Researcher: One lysine in a loop of our target, the restriction alleviation protein Lar from Bacillota, meets two aspartates and two hydrophobic side chains of a nanobody.

The target sequence is: MDPIYEIDLDVCPHCGGVGAIQDEQGWCVYVDCLDCGSHTVHAAYETPEERLAAAKQVAHLWNIGKVIHAGVGD

The starting nanobody is: QLQLQESGPGLVKPSETLSLTCTVSGGSISSGNYDWGWIRQPPGKGLEWIGDIDHSGNTLYNPSLENRVTISVDTSKNQFSLKLSSVTAADTAVYYCARDEKDKETLEYHAVRGQGTLVTVSS

Computed backbone of the complex, before any changes:
Amino acid sequence: MDPIYEIDLDVCPHCGGVGAIQDEQGWCVYVDCLDCGSHTVHAAYETPEERLAAAKQVAHLWNIGKVIHAGVGD
Amino acid sequence: QLQLQESGPGLVKPSETLSLTCTVSGGSISSGNYDWGWIRQPPGKGLEWIGDIDHSGNTLYNPSLENRVTISVDTSKNQFSLKLSSVTAADTAVYYCARDEKDKETLEYHAVRGQGTLVTVSS
């Protein structure tokens, strides 16, 4: 069971839709909204421990509303 | 107890610069463990991140706003500020200042946010 996908996410701070943690296959994680495309900054990682830490970081940014809206830089 | 208070003009004319200050009490900006940031919420819409600054003056901005945004810190006054240039009606929103903890060892983050201040962009 991959622990980053067990992290609780609030609804999208922009649209109220569904957020998901995304992993760029070994180099960064972020949260995006599956409904409107709002997203956090990307957090880089090199190790499994750093990957979990990065995922918690971006989930926190998402839960406090630190999102970039779709259509810019996505 | 840590508190954040936004202050500044509630009405700004189009094309002018929106300027807000966040005053921090019950804690110190200079501690180095935190990011100090701005987020906003237009009426009837969701939250949008504006940018963050740390105690050393390092900034990170939302790419959609970065050409119009300046965030600064004055540790001697325990304040940080937002300037958003060339405003339009789309910049009307409730503006919040916030503190984020950067504790890498625990990876637990605790945000504190101000009450918010409405800034209306109108002729």
């Amino acid at each position: 069971m991959d622990p980053i996908y067990e992290i609780d996410l609030d609804v999208c701070p922009h649209c109220g839709g569904v957020g998901a943690i995304q992993d760029e296959q070994g180099w960064c994680v972020y949260v995006d909204c599956l409904d409107c495309g709002s997203h956090t900054v990307h957090a880089a990682y090199e190790t499994p421990e750093e990957r979990l830490a990065a995922a918690k970081q971006v989930a926190h940014l998402w839960n406090i509303g630190k999102v970039i809206h779709a259509g810019v830089g996505d | 107890q840590l508190q954040l208070q936004e202050s500044g003009p509630g009405l700004v004319k189009p094309s002018e610069t929106l300027s807000l200050t966040c005053t921090v009490s019950g804690g110190s900006i200079s501690s180095g463990n935190y990011d100090w940031g701005w987020i906003r919420q237009p009426p009837g819409k969701g939250l949008e991140w504006i940018g963050d600054i740390d105690h050393s003056g390092n900034t990170l901005y939302n790419p959609s706003l970065e050409n119009r945004v300046t965030i600064s810190v004055d540790t001697s006054k325990n304040q940080f500020s937002l300037k958003l240039s060339s405003v339009t009606a789309a910049d009307t929103a409730v503006y919040y200042c916030a503190r984020d903890e950067k504790d890498k060892e625990t990876l637990e983050y605790h945000a504190v946010r101000g009450q918010g201040t409405l800034v209306t962009v109108s002729s």

How do they fit together?

Modeller: All structures here are computer models, and the binding effects are predicted from them rather than measured. Numbering runs sequentially along each chain, without an antibody scheme.

That lysine, Lys66, forms salt bridges with the binder's Asp52 and Asp100 and lies against its Ile39 and Trp49. The nanobody framework covers the neighbouring target loops, while CDR3 reaches the helical stretch from Lys56 to Ile64. Each variant is compared with the baseline, the best design so far, and every replacement is in the binder.

Researcher: In CDR3, Ala111 rests against target Ile64. What does p.Ala111Thr do?

Modeller: It is predicted to be harmless, with no real gain, so the baseline stays. Threonine keeps the Ile64 contact, suggesting room for a slightly larger side chain.

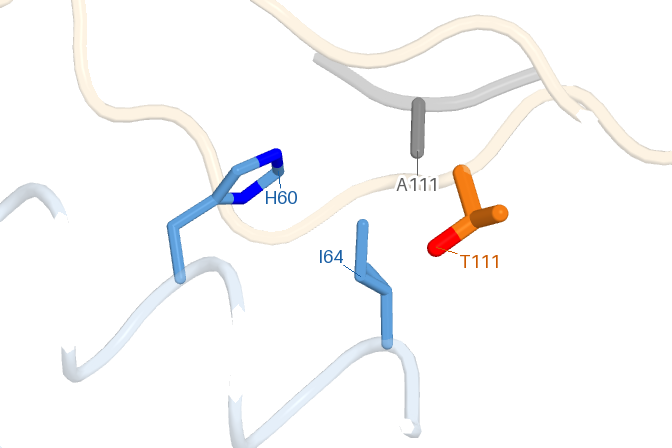
The p.Ala111Thr site, with the old side chain in gray, the new one in orange, and target His60 and Ile64 in blue. In every panel, a dashed line is a polar contact in that particular model; the discussion ignores those that don't recur across predictions.

Researcher: What about combining p.Asp35Trp in CDR1 with p.Lys102Phe, p.His110Ser and p.Ala111Asn in CDR3? Asp35 and Lys102 have no lasting target contact, His110 grazes target His60, and Ala111 meets Ile64.

Modeller: The combination is predicted to be helpful and becomes the baseline. Phe102 now lies against target Lys56 and Gln57, binder Leu107 also reaches Lys56, and Asn111 still meets Ile64. Trp35 makes no steady contact, and Ser110 only brushes His60. Covering more of the helix may help, but no single replacement can take the credit.

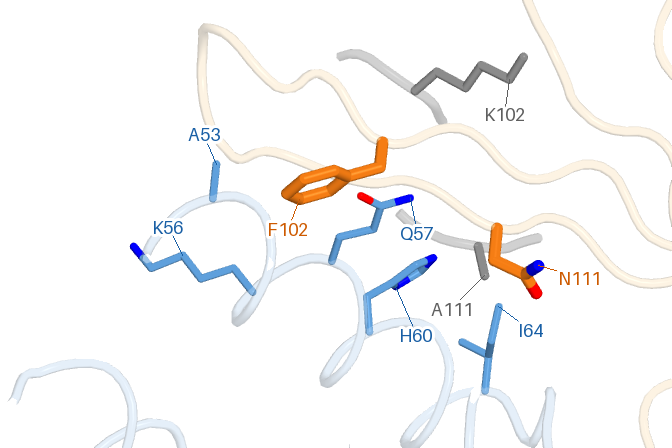
The p.Lys102Phe and p.Ala111Asn sites with target Lys56, Gln57, His60 and Ile64.

Researcher: Leu107 in CDR3 now sits against target Ala53 and Lys56. How does p.Leu107Ile fare?

Modeller: It is predicted to be very harmful, and the binder can no longer be placed reliably. Isoleucine is just as hydrophobic but branches closer to the backbone, so shape may matter here.

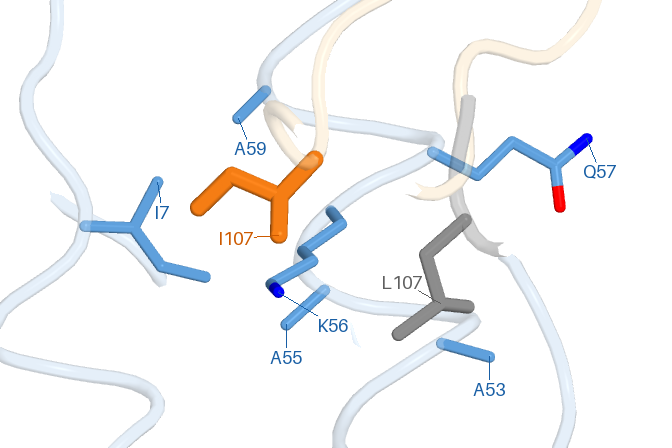
The p.Leu107Ile variant overlaid on the baseline pose, near target Ala53, Lys56 and Gln57.

Researcher: Asp100 in CDR3 hydrogen-bonds to target His60 besides pairing with Lys66. What happens with p.Asp100Tyr?

Modeller: This is predicted to be severely harmful. No dependable complex emerges, plausibly because tyrosine removes the negative charge facing Lys66 and puts a bulky ring in its place.

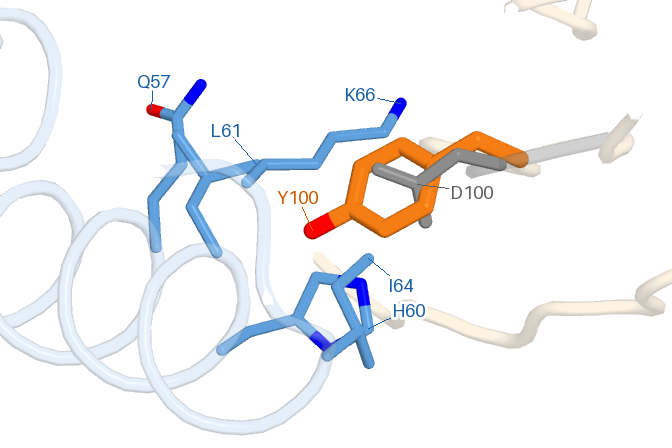
The p.Asp100Tyr variant overlaid on the baseline pose, near target His60, Ile64 and Lys66.

Researcher: Take p.Phe102Glu, p.Tyr109Thr, p.Ser110Gly and p.Asn111Ser together, all in CDR3. Phe102 touches target Lys56 and Gln57, Tyr109 leans on His60, Ser110 skims it, and Asn111 meets Ile64.

Modeller: The set is predicted to be very harmful, leaving the binding arrangement uncertain. Losing two aromatic rings could uncover the helix, and glycine could loosen the loop, but these effects cannot be separated.

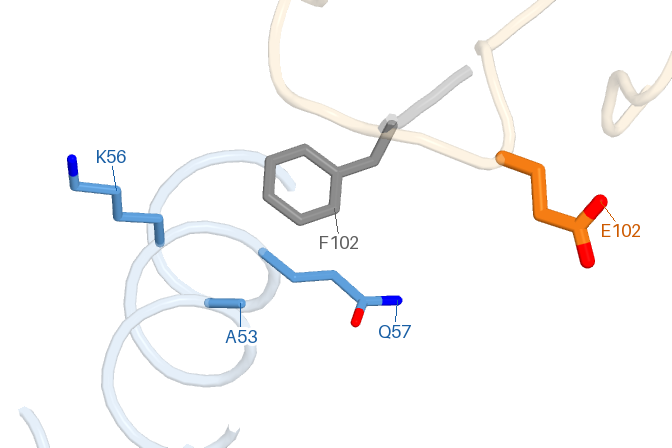
The p.Phe102Glu site overlaid on the baseline pose, with target Ala53, Lys56 and Gln57.

Researcher: Lys104 in CDR3 only just reaches target Ala53 and Gln57. And p.Lys104Thr?

Modeller: That is predicted to be harmful, so lysine stays. Threonine has no steady target contact, though the original touch is too faint to explain the result well.

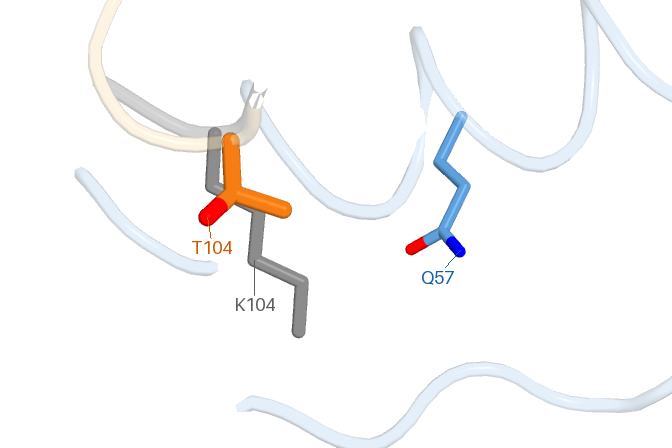
The p.Lys104Thr site with target Gln57.

Researcher: Trp36 in CDR1 makes no lasting contact with the target. What comes of p.Trp36Asn?

Modeller: It is predicted to be helpful and is carried forward. Asn36 has no steady contact either, but the interface shifts elsewhere. Binder Ile39, Leu47 and Tyr109 pick up contacts with target Lys66, Pro13 and Gln57, respectively. Meanwhile, binder Phe102 leaves Lys56 and Gln57, and Leu107 leaves Ala53. The effect seems indirect, perhaps a change in how the nanobody sits.

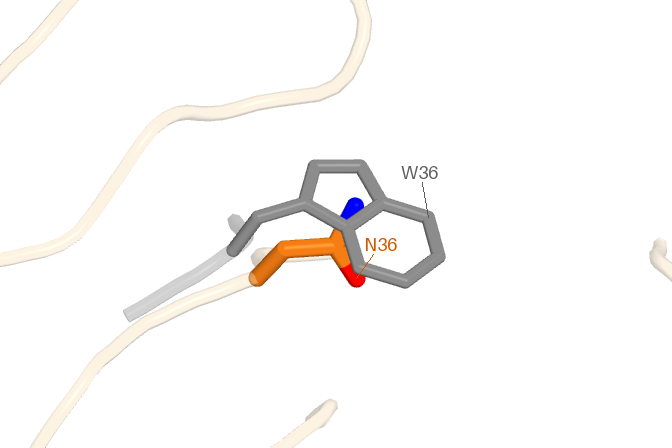
The p.Trp36Asn site, with no target residue near enough to draw.

Researcher: Consider p.Gly32Ser in CDR1 with p.Asp100Glu, p.Glu105Ala and p.Asn111Ala in CDR3. Gly32 and Glu105 lack steady contacts, Asp100 pairs with target Lys66, and Asn111 touches Ile64.

Modeller: This variant is predicted to be strongly harmful and yields no trustworthy placement. A disturbed salt bridge is one possible cause, though four simultaneous changes leave that open.

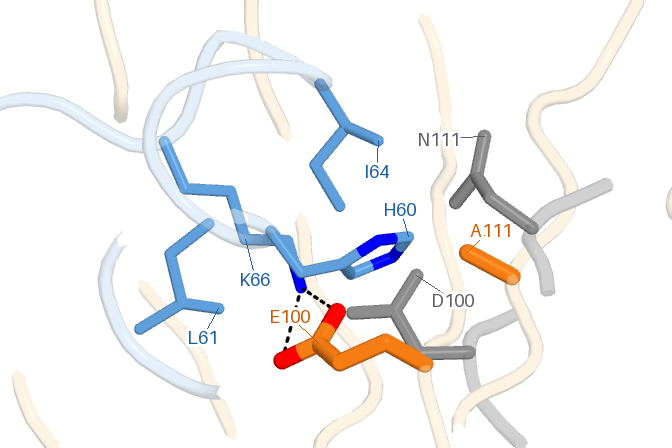
The p.Asp100Glu and p.Asn111Ala sites with target His60, Ile64 and Lys66.

Researcher: What about p.Asp100Glu alone, changing just that partner of target Lys66?

Modeller: By itself it is predicted to be very harmful, again without a reliable complex, so it could account for the previous result. Glutamate keeps the charge but adds a methylene group. The site appears to need the acid at aspartate's reach.

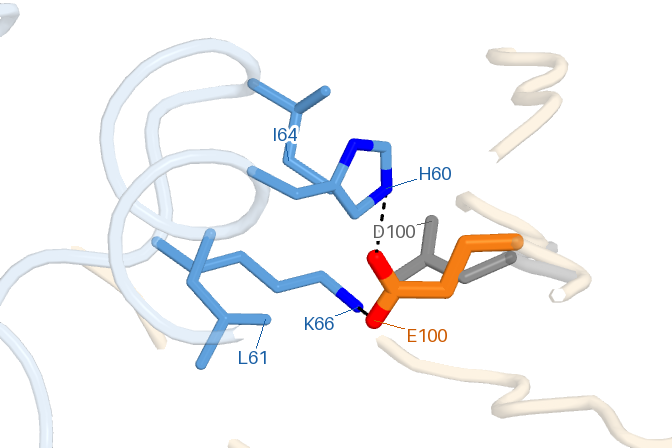
The p.Asp100Glu site with target His60, Leu61, Ile64 and Lys66.

Researcher: Another variant joins p.Asp52Glu in CDR2 with p.Asp100Val, p.Tyr109Asn and p.Ser110His. Both aspartates pair with target Lys66, Tyr109 spans target Lys56, Gln57 and His60, and Ser110 brushes His60. How does it compare?

Modeller: It is predicted to be severely harmful, and its contacts cannot be assigned with confidence. Altering both salt bridges while removing the ring from the helix offers several likely causes, none isolated here.

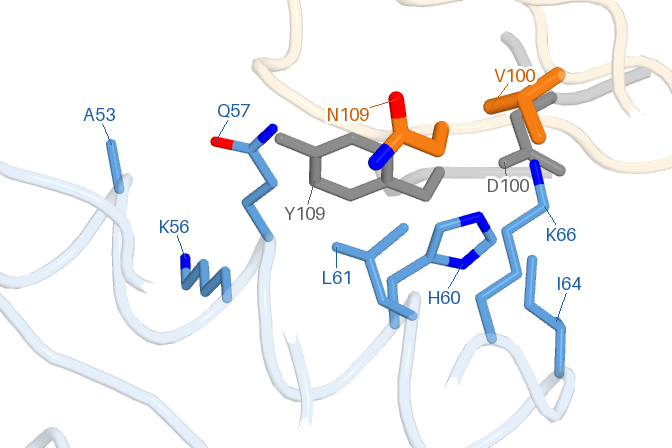
The p.Tyr109Asn and p.Asp100Val sites overlaid on the baseline pose, with target Lys56, Gln57, His60 and Lys66.

Researcher: Asn111 lies against target Ile64. What is the effect of p.Asn111Ile?

Modeller: The replacement is predicted to be very harmful, with no convincing fit to the target. Two isoleucines can pack well together, but this spot may lack room for such a bulky branched side chain, even though the smaller threonine is tolerated in the starting design.

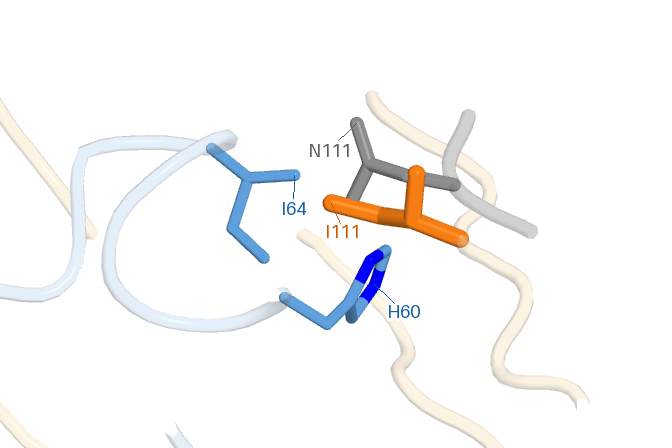
The p.Asn111Ile site with target His60 and Ile64.

Researcher: And p.Tyr109Arg, where the tyrosine covers target Lys56, Gln57 and His60?

Modeller: It is predicted to be strongly harmful. Of those three, arginine retains only His60. Binder Phe102 gains target Lys56 and His60, and Asp100 gains Ile64, while Ile39 loses Lys66. A broad ring probably suits this helix face better than a flexible chain that brings positive charge near Lys56.

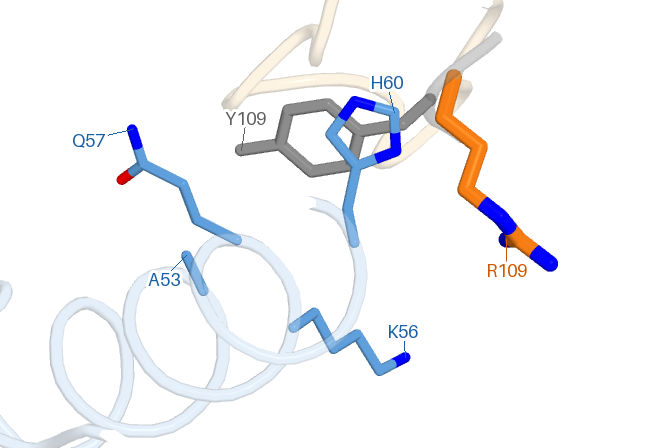
The p.Tyr109Arg site with target Ala53, Lys56, Gln57 and His60.

Researcher: Asp52 supplies the CDR2 salt bridge to target Lys66. What does p.Asp52Gln do?

Modeller: It is predicted to be very harmful, leaving no well-defined binding mode. Glutamine can hydrogen-bond but is neutral and longer, which suggests that Lys66 prefers a short acid on this side too.

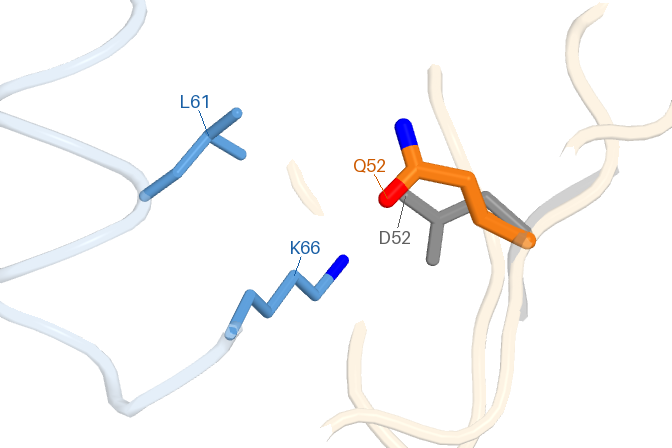
The p.Asp52Gln variant overlaid on the baseline pose, with target Leu61 and Lys66.

Researcher: Back at the contact with target Ile64, how does p.Asn111Ala fare alone?

Modeller: Restoring the starting alanine is predicted to be helpful, and it joins the baseline. The Ile64 contact persists, and a methyl group probably suits that nonpolar neighbour better than a polar amide does. The earlier combination containing Asn111 may therefore have improved despite it.

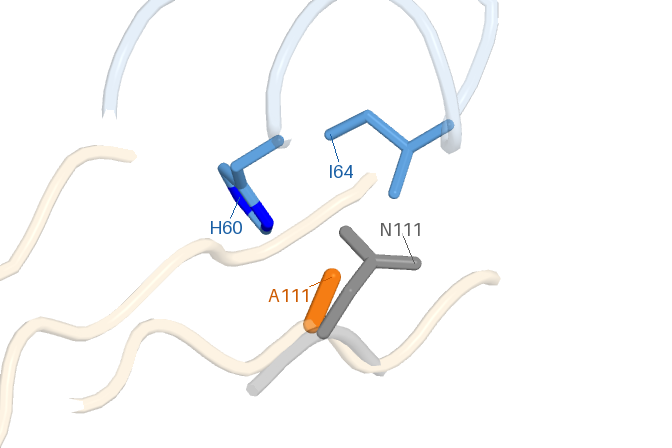
The p.Asn111Ala site with target His60 and Ile64.

Researcher: Gly37 in CDR1 lightly touches target Lys66. What follows from p.Gly37Val?

Modeller: Valine there is predicted to be severely harmful, and the binder's position becomes uncertain. Glycine has no side chain, so adding one may crowd the space that Lys66 occupies.

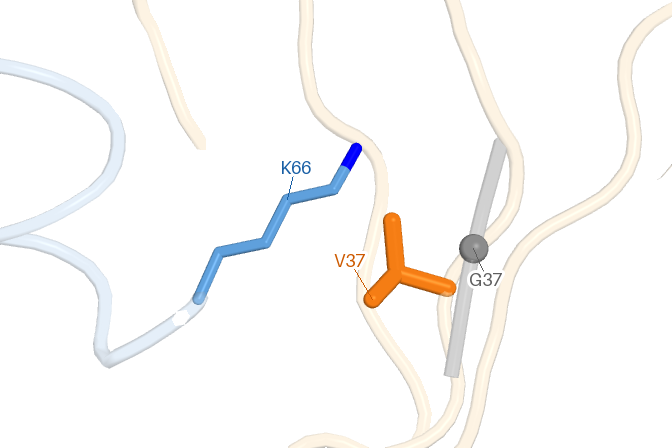
The p.Gly37Val site with target Lys66.

Researcher: In this baseline, Lys104 has no steady target contact. What about p.Lys104Ser?

Modeller: It is predicted to be harmless but brings no advantage, so the baseline is kept. Serine makes no lasting contact either. The contacts do not clearly explain why it fares differently from threonine, and the two variants have different baselines.

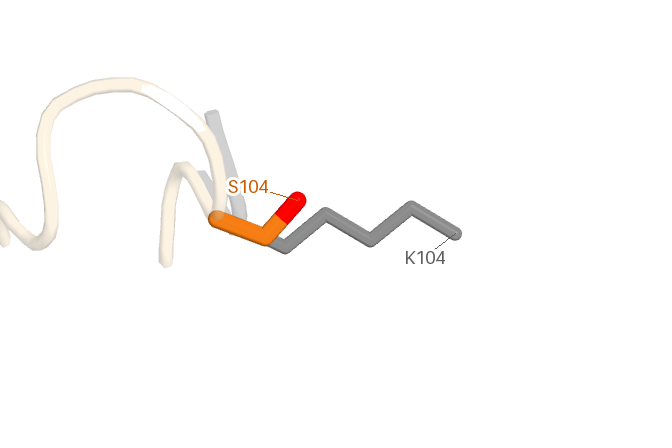
The p.Lys104Ser site, with no target residue within drawing range.

Researcher: Which design is best overall?

Modeller: The one carrying p.Asp35Trp, p.Trp36Asn, p.Lys102Phe and p.His110Ser, which is predicted to be far better than the start and has a confidently modelled interface. None of those four residues holds a steady target contact in it, so their benefit may be indirect.

Its sequence is: QLQLQESGPGLVKPSETLSLTCTVSGGSISSGNYWNGWIRQPPGKGLEWIGDIDHSGNTLYNPSLENRVTISVDTSKNQFSLKLSSVTAADTAVYYCARDEFDKETLEYSAVRGQGTLVTVSS

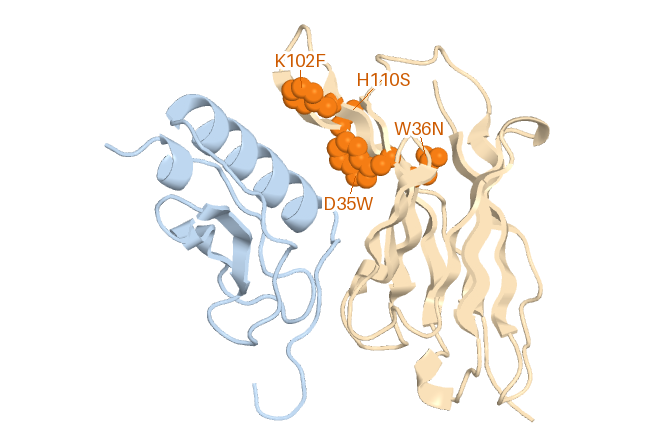
The whole final complex, with the target in pale blue, the binder in pale orange, and side chains that differ from the start as orange spheres.

Researcher: So what does this target want from a binder?

Modeller: The predictions favor aspartates at binder positions 52 and 100 around target Lys66, with Gly37 leaving room nearby. Along the target helix, they favor the binder's aromatic Tyr109 across Lys56, Gln57 and His60, a small Ala111 against Ile64, and leucine over isoleucine at 107.

The framework supplies the rest of the modelled interface, though no variant tests it. Binder Leu47 and Trp49 make backbone hydrogen bonds to target Pro13 and Val67, Ile39 and Trp49 rest against Lys66, and Trp49, Asn62 and Pro63 cover Ile68.

The predictions argue against lengthening or neutralizing the aspartates, adding bulk at 37 or 111, and trading the ring at 109 for a positive charge.